Target, a tail fiber assembly protein: MSSYALIKDKKVINTIVWAGPKDSPMDFGDGITYAEIPDDTGTNPSIGWGYEDSKFIEPPMTEEEIDDLKSQNISNNLSIKSSLIAEATQDVVPWQTKLLLGRKLTAAETEKLNEILDYIDALNIINANTDKSILWPVKP

Starting binder, a nanobody: QVQLQESGGGLVQAGGSLRLSCAASGNISSGLVMGWYRQAPGKEREFVAGILIVGTLYADSVKGRFTISRDNAKNTVYLQMNSLKPEDTAVYYCAAVVLRDLELYWGQGTQVTVSS

Folding the sequences together gives this model.
Amino acid sequence: MSSYALIKDKKVINTIVWAGPKDSPMDFGDGITYAEIPDDTGTNPSIGWGYEDSKFIEPPMTEEEIDDLKSQNISNNLSIKSSLIAEATQDVVPWQTKLLLGRKLTAAETEKLNEILDYIDALNIINANTDKSILWPVKP
Amino acid sequence: QVQLQESGGGLVQAGGSLRLSCAASGNISSGLVMGWYRQAPGKEREFVAGILIVGTLYADSVKGRFTISRDNAKNTVYLQMNSLKPEDTAVYYCAAVVLRDLELYWGQGTQVTVSS
């Protein structure tokens, strides 16, 4: 028993479990042909897919699927910005502690602190409320 | 420049409570870190409590009795002082760090007196 697509007018109109044409010959009706759905292709053809030149053709994204992807991209961008700022903020805590206690930073520490502050400033001006790809600043 | 204004000091009996406030104004940028110091007569100014962007820090002598908190919308830090002792008598100074400036800024101080 294998999975088969039933095809009419170059479209998958149904999927069935069937022993195949050799073991269980069938006539599916006028204009309906069949194609085996291979288990090893990593695709899962279903109703609404195209079939042409012995290949299954995935349909284009629906408007709902496109809108869902845009929403996911926006959520991901907002999450990345928040996470990067939080990480950089945590990195400066030891130096904040030194300064609050009246201690001086070394020249190396001061240089690093300013690099991290510049990075946070660059993050803060990025509008992450977008579905577009964002080129994030590189963490120093 | 950052300017700091303390309030809430006064006279209280031992075991009592006071709440200090410190409002920050001026050229305030992200990364403002605030805290409290105190200075008793004849002694050096000593750290009491601090509130960082992430986390808080307390001197051992006040841990469990004092609580620091912040209202970011008002740029104001509070020091809730409970179970006060005569040795807590001091001028309390608000302190602020602006990370970009690498400087510790001070308020004018507010007197806290704890009578036995």
């Amino acid at each position: 028993m294998s999975s088969y697509a039933l095809i009419k007018d170059k479209k998958v109109i149904n999927t069935i479990v069937w022993a195949g044409p050799k073991d269980s010959p069938m006539d599916f009706g006028d204009g309906i042909t069949y194609a085996e759905i291979p288990d090893d292709t990593g695709t899962n053809p279903s109703i609404g897919w195209g079939y042409e030149d012995s290949k299954f053709i995935e349909p284009p994204m629906t408007e709902e699927e496109i809108d869902d992807l845009k929403s996911q991209n926006i959520s991901n961008n907002l999450s990345i910005k928040s996470s990067l700022i939080a990480e950089a903020t945590q990195d400066v805590v030891p130096w904040q502690t030194k300064l609050l206690l009246g201690r001086k930073l070394t020249a190396a520490e001061t240089e690093k602190l300013n690099e991290i502050l510049d990075y946070i400033d660059a993050l803060n001006i990025i509008n992450a409320n977008t579905d577009k790809s964002i080129l994030w600043p590189v963490k120093p | 420049q950052v300017q700091l204004q303390e309030s809430g000091g006064g006279l209280v009996q031992a075991g009592g409570s006071l709440r200090l406030s410190c409002a920050a104004s001026g050229n305030i940028s992200s990364g403002l870190v605030m805290g409290w110091y105190r200075q008793a007569p004849g002694k050096e100014r000593e750290f009491v409590a601090g509130i960082l962007i992430v986390g808080t820090l307390y001197a051992d002598s006040v841990k469990g009795r004092f609580t620091i908190s912040r209202d970011n919308a008002k740029n104001t830090v509070y020091l809730q002082m409970n179970s006060l002792k005569p040795e807590d008598t001091a001028v309390y100074y608000c302190a602020a760090v602006v990370l970009r400036d690498l400087e510790l800024y001070w308020g004018q101080g507010t007197q806290v007196t704890v009578s036995s």

The site is largely helical. It combines a hydrophobic stretch around target Q96, including V92, V93, W95, L99, L100 and L101, with target L113, L117 and the acidic pair D118 and D121. Numbering is sequential along each chain and follows no antibody scheme. Every structure here, and every gain, loss or tie, is computed rather than measured.

At the start, binder V33 in CDR1 and L52 and I53 in CDR2 gather around target Q96, while the binder's framework residues Y37 and F47 meet target L100. In CDR3, binder R100 forms salt bridges with the acidic pair. Each candidate is built from and compared with the reference, the best design so far.

Would you expect V97I to loosen this binder's hold on the target? No, the predicted hold is about the same. In CDR3, isoleucine rests against target L99 and L100 just as valine does. Elsewhere, contacts are traded: binder L52 reaches target L100, for example, while binder F47 and L104 leave it. The starting design remains the reference.

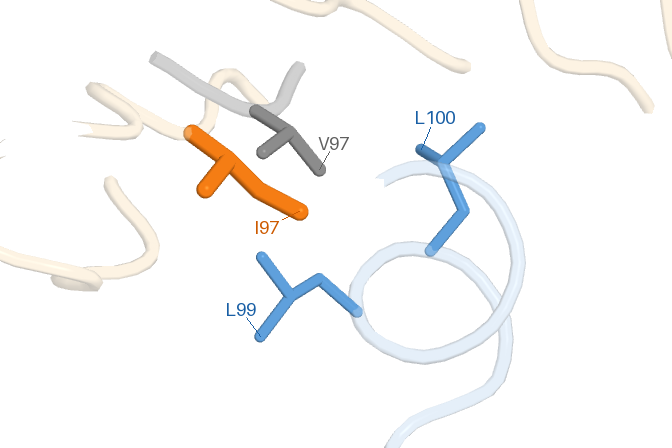
V97I beside target L99 and L100, with the old side chain in gray, the new one in orange and target residues in blue. These views use one predicted model apiece and draw its polar contacts as dashes; some don't hold up in repeat predictions, and the text doesn't count them.

What is the verdict on G50F, L52I and R100I together? They are predicted to be strongly detrimental, and no reliable pose emerges. In the reference, CDR2 residues G50 and L52 lie by target L100 and Q96, respectively. Phenylalanine may crowd the space beside glycine, and isoleucine cannot reproduce the salt bridges of binder R100, but neither effect is isolated. The reference stands.

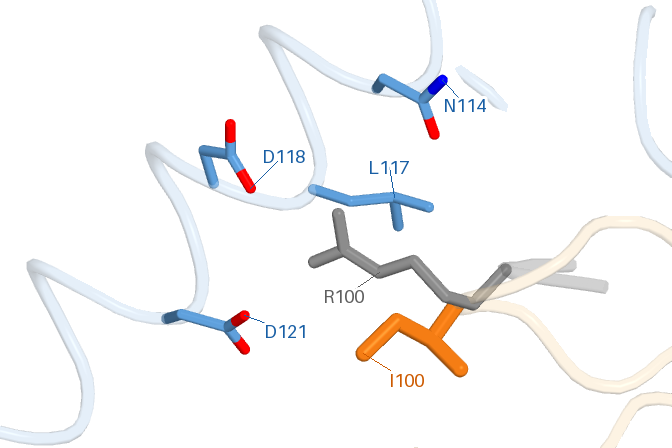
R100I with target N114, L117, D118 and D121.

Suppose L32F, V33A and I53F are introduced. What happens to binding? Predicted binding increases, and this candidate becomes the reference. In CDR1, L32 has no lasting contact, whereas the backbone of F32 hydrogen-bonds to target Q96. The smaller binder A33 keeps target Q96 but gives up L100. Binder F53 retains target T89 and Q96, adding V92 and a hydrogen bond from its own backbone to Q96. The ring plausibly covers more of the helix, though the credit belongs to the set.

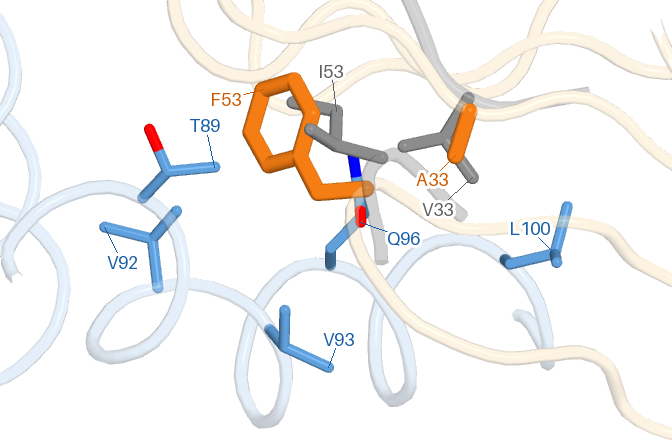
I53F and V33A with target T89, V92, V93, Q96 and L100.

Would you expect F53L, V54A and D101S to loosen the hold? Yes, the modelled hold loosens greatly. Binder L53 loses the ring's contact with target V92, and binder L99 loses V92 too. Binder position 54 only grazes the target with either side chain, and position 101 has no stable contact before or after. Thinner hydrophobic packing may contribute, but it hardly explains so large a drop. None of these mutations is kept.

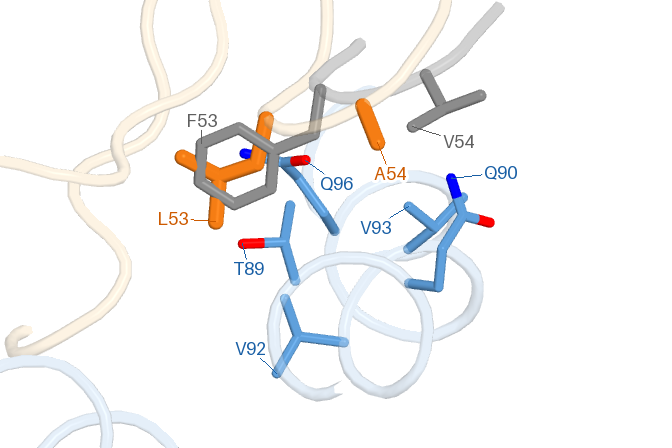
F53L and V54A with target T89, Q90, V92, V93 and Q96.

What is the verdict on I28L, G31F and V97I? They are predicted to be beneficial, and all enter the reference. Neither L28 nor F31 in CDR1 holds a steady contact, and binder I97 keeps valine's partners. However, binder F32 now lies against target V92, W95 and Q96, while binder A33 and L99 give up contacts there. Since V97I alone is neutral in the starting design, the CDR1 mutations may help by reseating their loop.

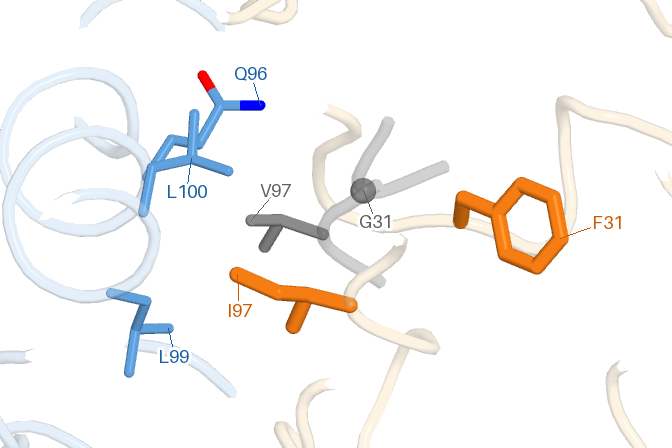
V97I and G31F with target Q96, L99 and L100.

If G50K, I97F and L102S are introduced, what happens to binding? Predicted binding falls sharply, and the binder cannot be placed with confidence. In the reference, binder G50 skims target L100, I97 meets target L99 and L100, and L102 meets target L99 and L113. A charge, a bulkier ring or a small polar group could each disturb this leucine-rich surface. The reference is unchanged.

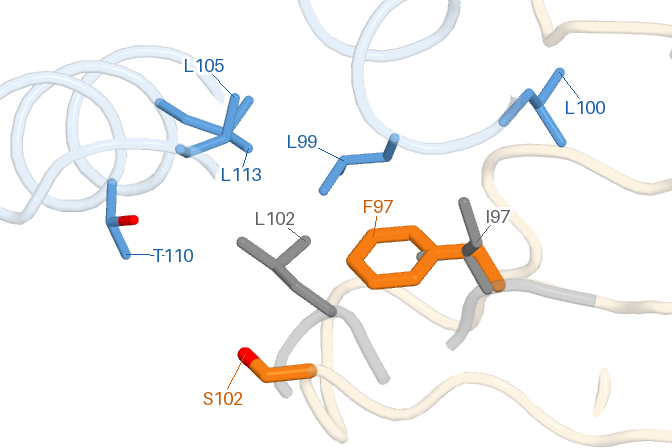
L102S and I97F, laid onto the earlier design's pose, with target L99, L100, L105, T110 and L113.

Would you expect L52Q, L57S and R100V to weaken the hold? Yes, it is predicted to be far weaker, with no dependable pose, so the candidate is dropped. The replaced CDR2 leucines sit against target Q96, T97 and L101, and polar substitutes may pack there less well. Valine also removes the charge facing target D118 and D121. The costs cannot be separated.

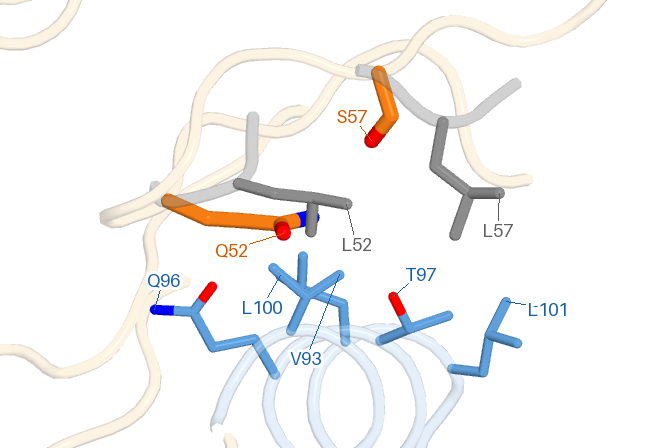
L52Q and L57S with target V93, Q96, T97, L100 and L101.

What is the verdict on F53L alone? It is detrimental in the prediction. Leucine still touches target T89 and Q96, but loses V92 and the backbone hydrogen bond to Q96. Binder F32 also parts from target W95, and binder L57 from target L101. The reference keeps F53, whose ring appears to support packing beyond its own contacts.

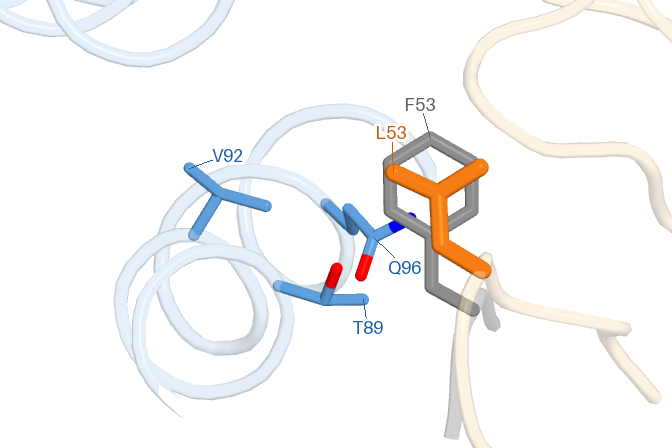
F53L with target T89, V92 and Q96.

With F53V introduced, what happens to binding? Computed binding decreases, and the reference stands. Valine preserves the backbone hydrogen bond to target Q96, yet misses V92, and binder F32 again loses target W95. That bond alone seems insufficient, which points to the reach of the side chain.

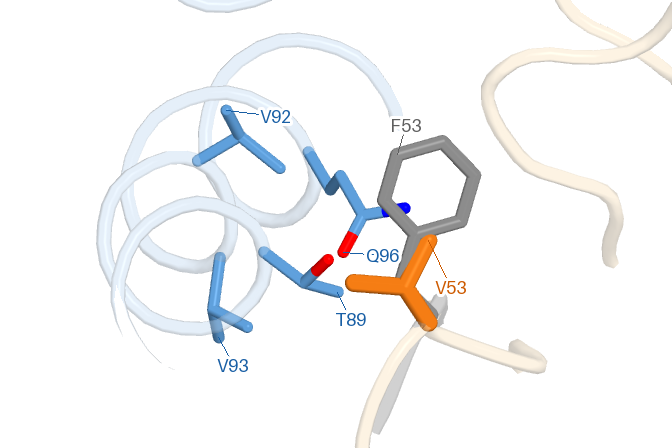
F53V with target T89, V92, V93 and Q96.

Would you expect F53Q to loosen the hold? Yes, the predicted hold loosens. Glutamine only brushes target T89 and Q96, and the contact between binder F32 and target W95 disappears again. A flexible amide seems a poor substitute for a broad nonpolar ring, even though binder L52 gains target V93. F53 stays.

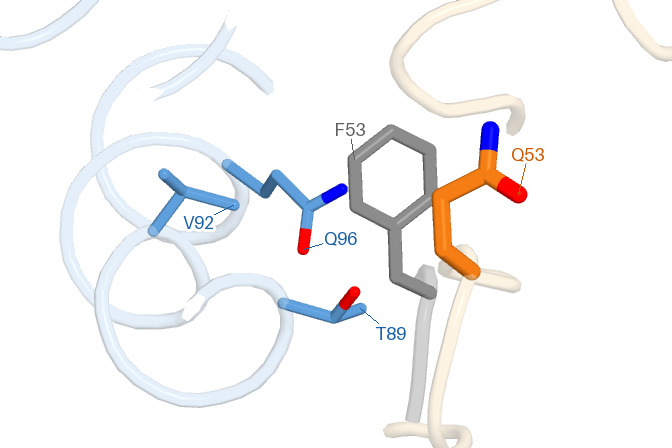
F53Q with target T89, V92 and Q96.

What is the verdict on D101S alone? It is predicted to be beneficial and joins the reference. The contacts do not explain why: this CDR3 position has no steady partner either way, and binder I97 even loses target L100. Removing a negative charge next to binder R100 might ease the approach to the acidic pair. The earlier set containing D101S therefore probably suffers from its other mutations.

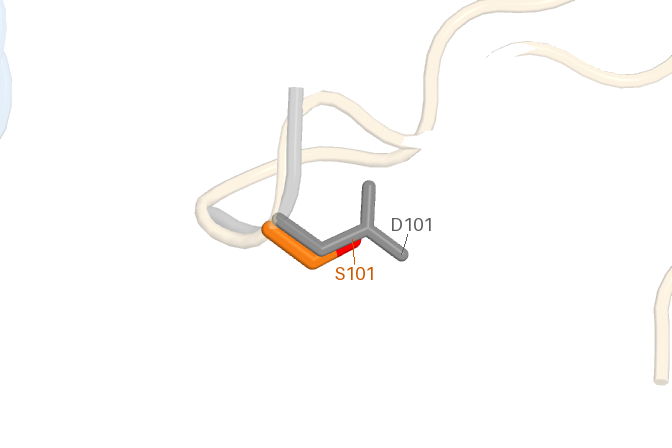
D101S, with no target residue close enough to be drawn.

Suppose F32R, V54Y and R100T are introduced. What happens to binding? Predicted binding drops steeply, leaving no trustworthy pose. In the reference, binder F32 nestles among target V92, W95, Q96, L99 and L113, a mostly nonpolar setting likely to disfavor arginine. Tyrosine adds bulk where binder V54 meets target V93, and threonine cannot form the salt bridges of binder R100. Any of these may contribute, and none is kept.

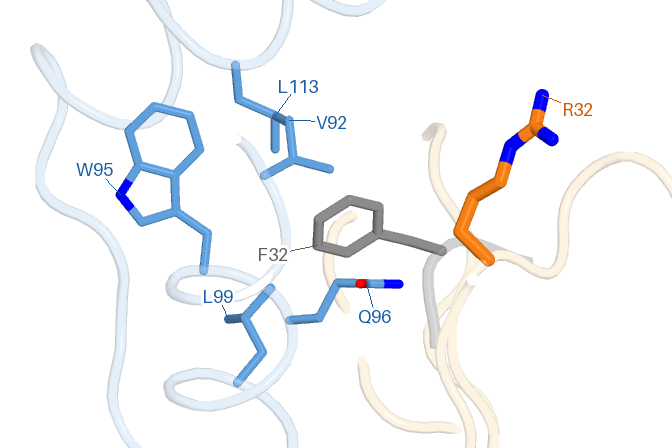
F32R, laid onto the earlier design's pose, with target V92, W95, Q96, L99 and L113.

Would you expect F53Y, L99V and R100Y to loosen the hold? Yes, the modelled hold is looser. Binder Y53 preserves phenylalanine's contacts, but the shorter V99 in CDR3 no longer reaches target L117. Binder Y100 lies against target N114 and L117, with hydrogen bonds to D118 and D121 replacing the salt bridges. The CDR3 mutations seem the likelier cause, though neither is tested alone. The reference stands.

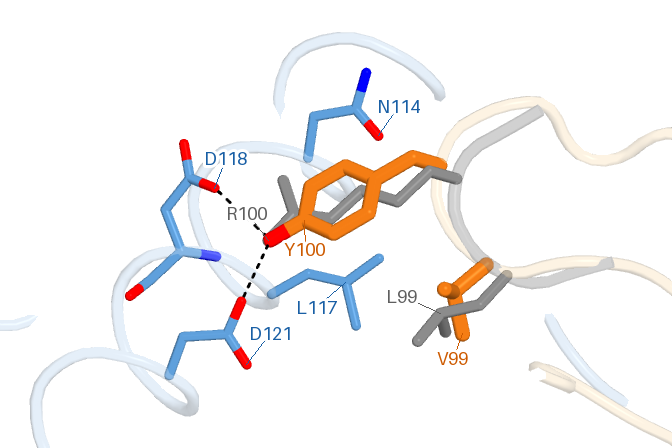
R100Y and L99V with target N114, L117, D118 and D121.

What is the verdict on L52K? It is predicted to be roughly neutral and is not carried forward. Leucine touches target Q96, while lysine also reaches V93 and L100 and hydrogen-bonds to T97. The cost of drawing a charged group partly out of water may offset the added contacts.

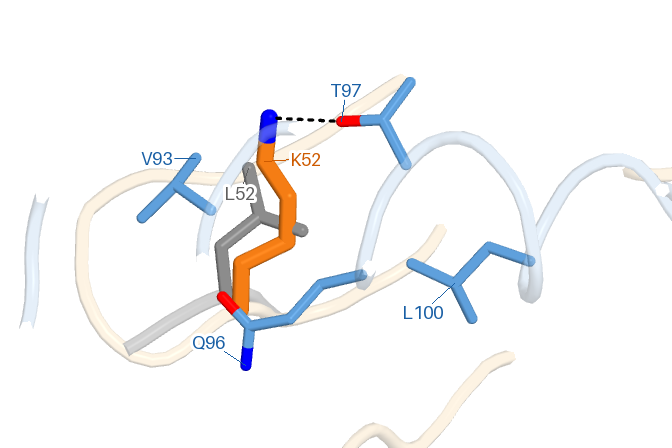
L52K with target V93, Q96, T97 and L100.

If F32R, V54I and L57Y are introduced, what happens to binding? Predicted binding decreases greatly, and the pose shifts. Binder R32 leaves phenylalanine's patch for target L117 and a salt bridge with D121. Binder I54 meets target T89 and V92 instead of V93, Y57 loses target L101, and binder Y37 loses its hydrogen bond. The new salt bridge apparently cannot repay the disrupted packing, and the reference is retained.

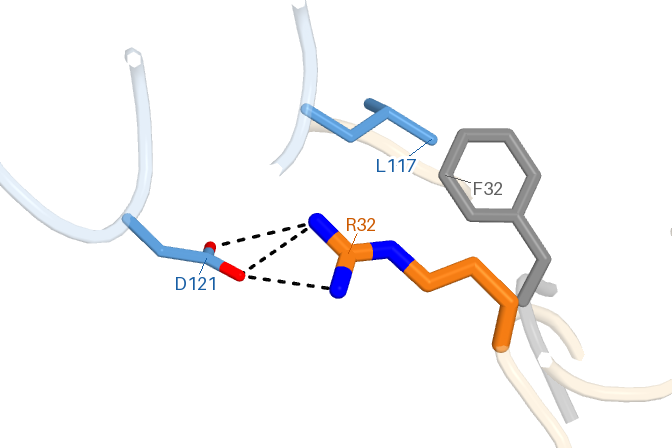
F32R with target L117 and D121, the old binder laid onto the new pose.

The best design overall carries I28L, G31F, L32F, V33A, I53F, V97I and D101S. It has a confidently modelled interface and is predicted to bind far better than the start.

Final sequence: QVQLQESGGGLVQAGGSLRLSCAASGNLSSFFAMGWYRQAPGKEREFVAGILFVGTLYADSVKGRFTISRDNAKNTVYLQMNSLKPEDTAVYYCAAIVLRSLELYWGQGTQVTVSS

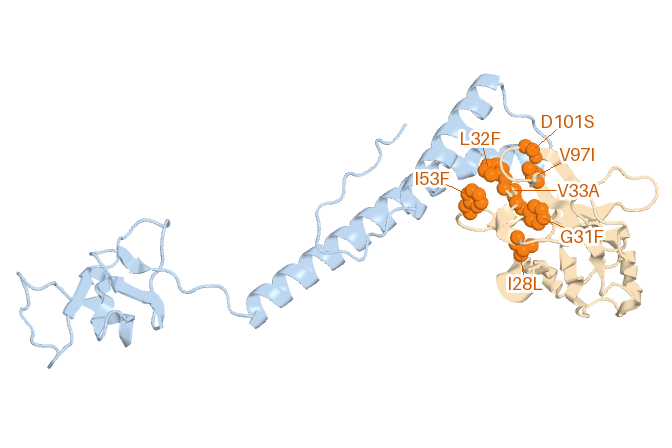
The whole final complex, with the target in pale blue, the binder in pale orange and side chains that differ from the start as orange spheres.

For this target, the predictions favor phenylalanine at binder positions 32 and 53, with both rings against target V92 and both backbones hydrogen-bonded to Q96. They also favor keeping binder R100 opposite target D118 and D121, although its replacements appear only alongside other mutations, and serine over aspartate at binder position 101. Binder Y37 bonds to the backbone of target L100, while the binder's nonpolar A33, F47, L57, I97, L99 and L102 cover the target's leucines. Binder position 52 tolerates leucine or lysine. The predictions argue against smaller aliphatic residues or glutamine at binder position 53 and, less directly, against arginine at 32 or large side chains at 50.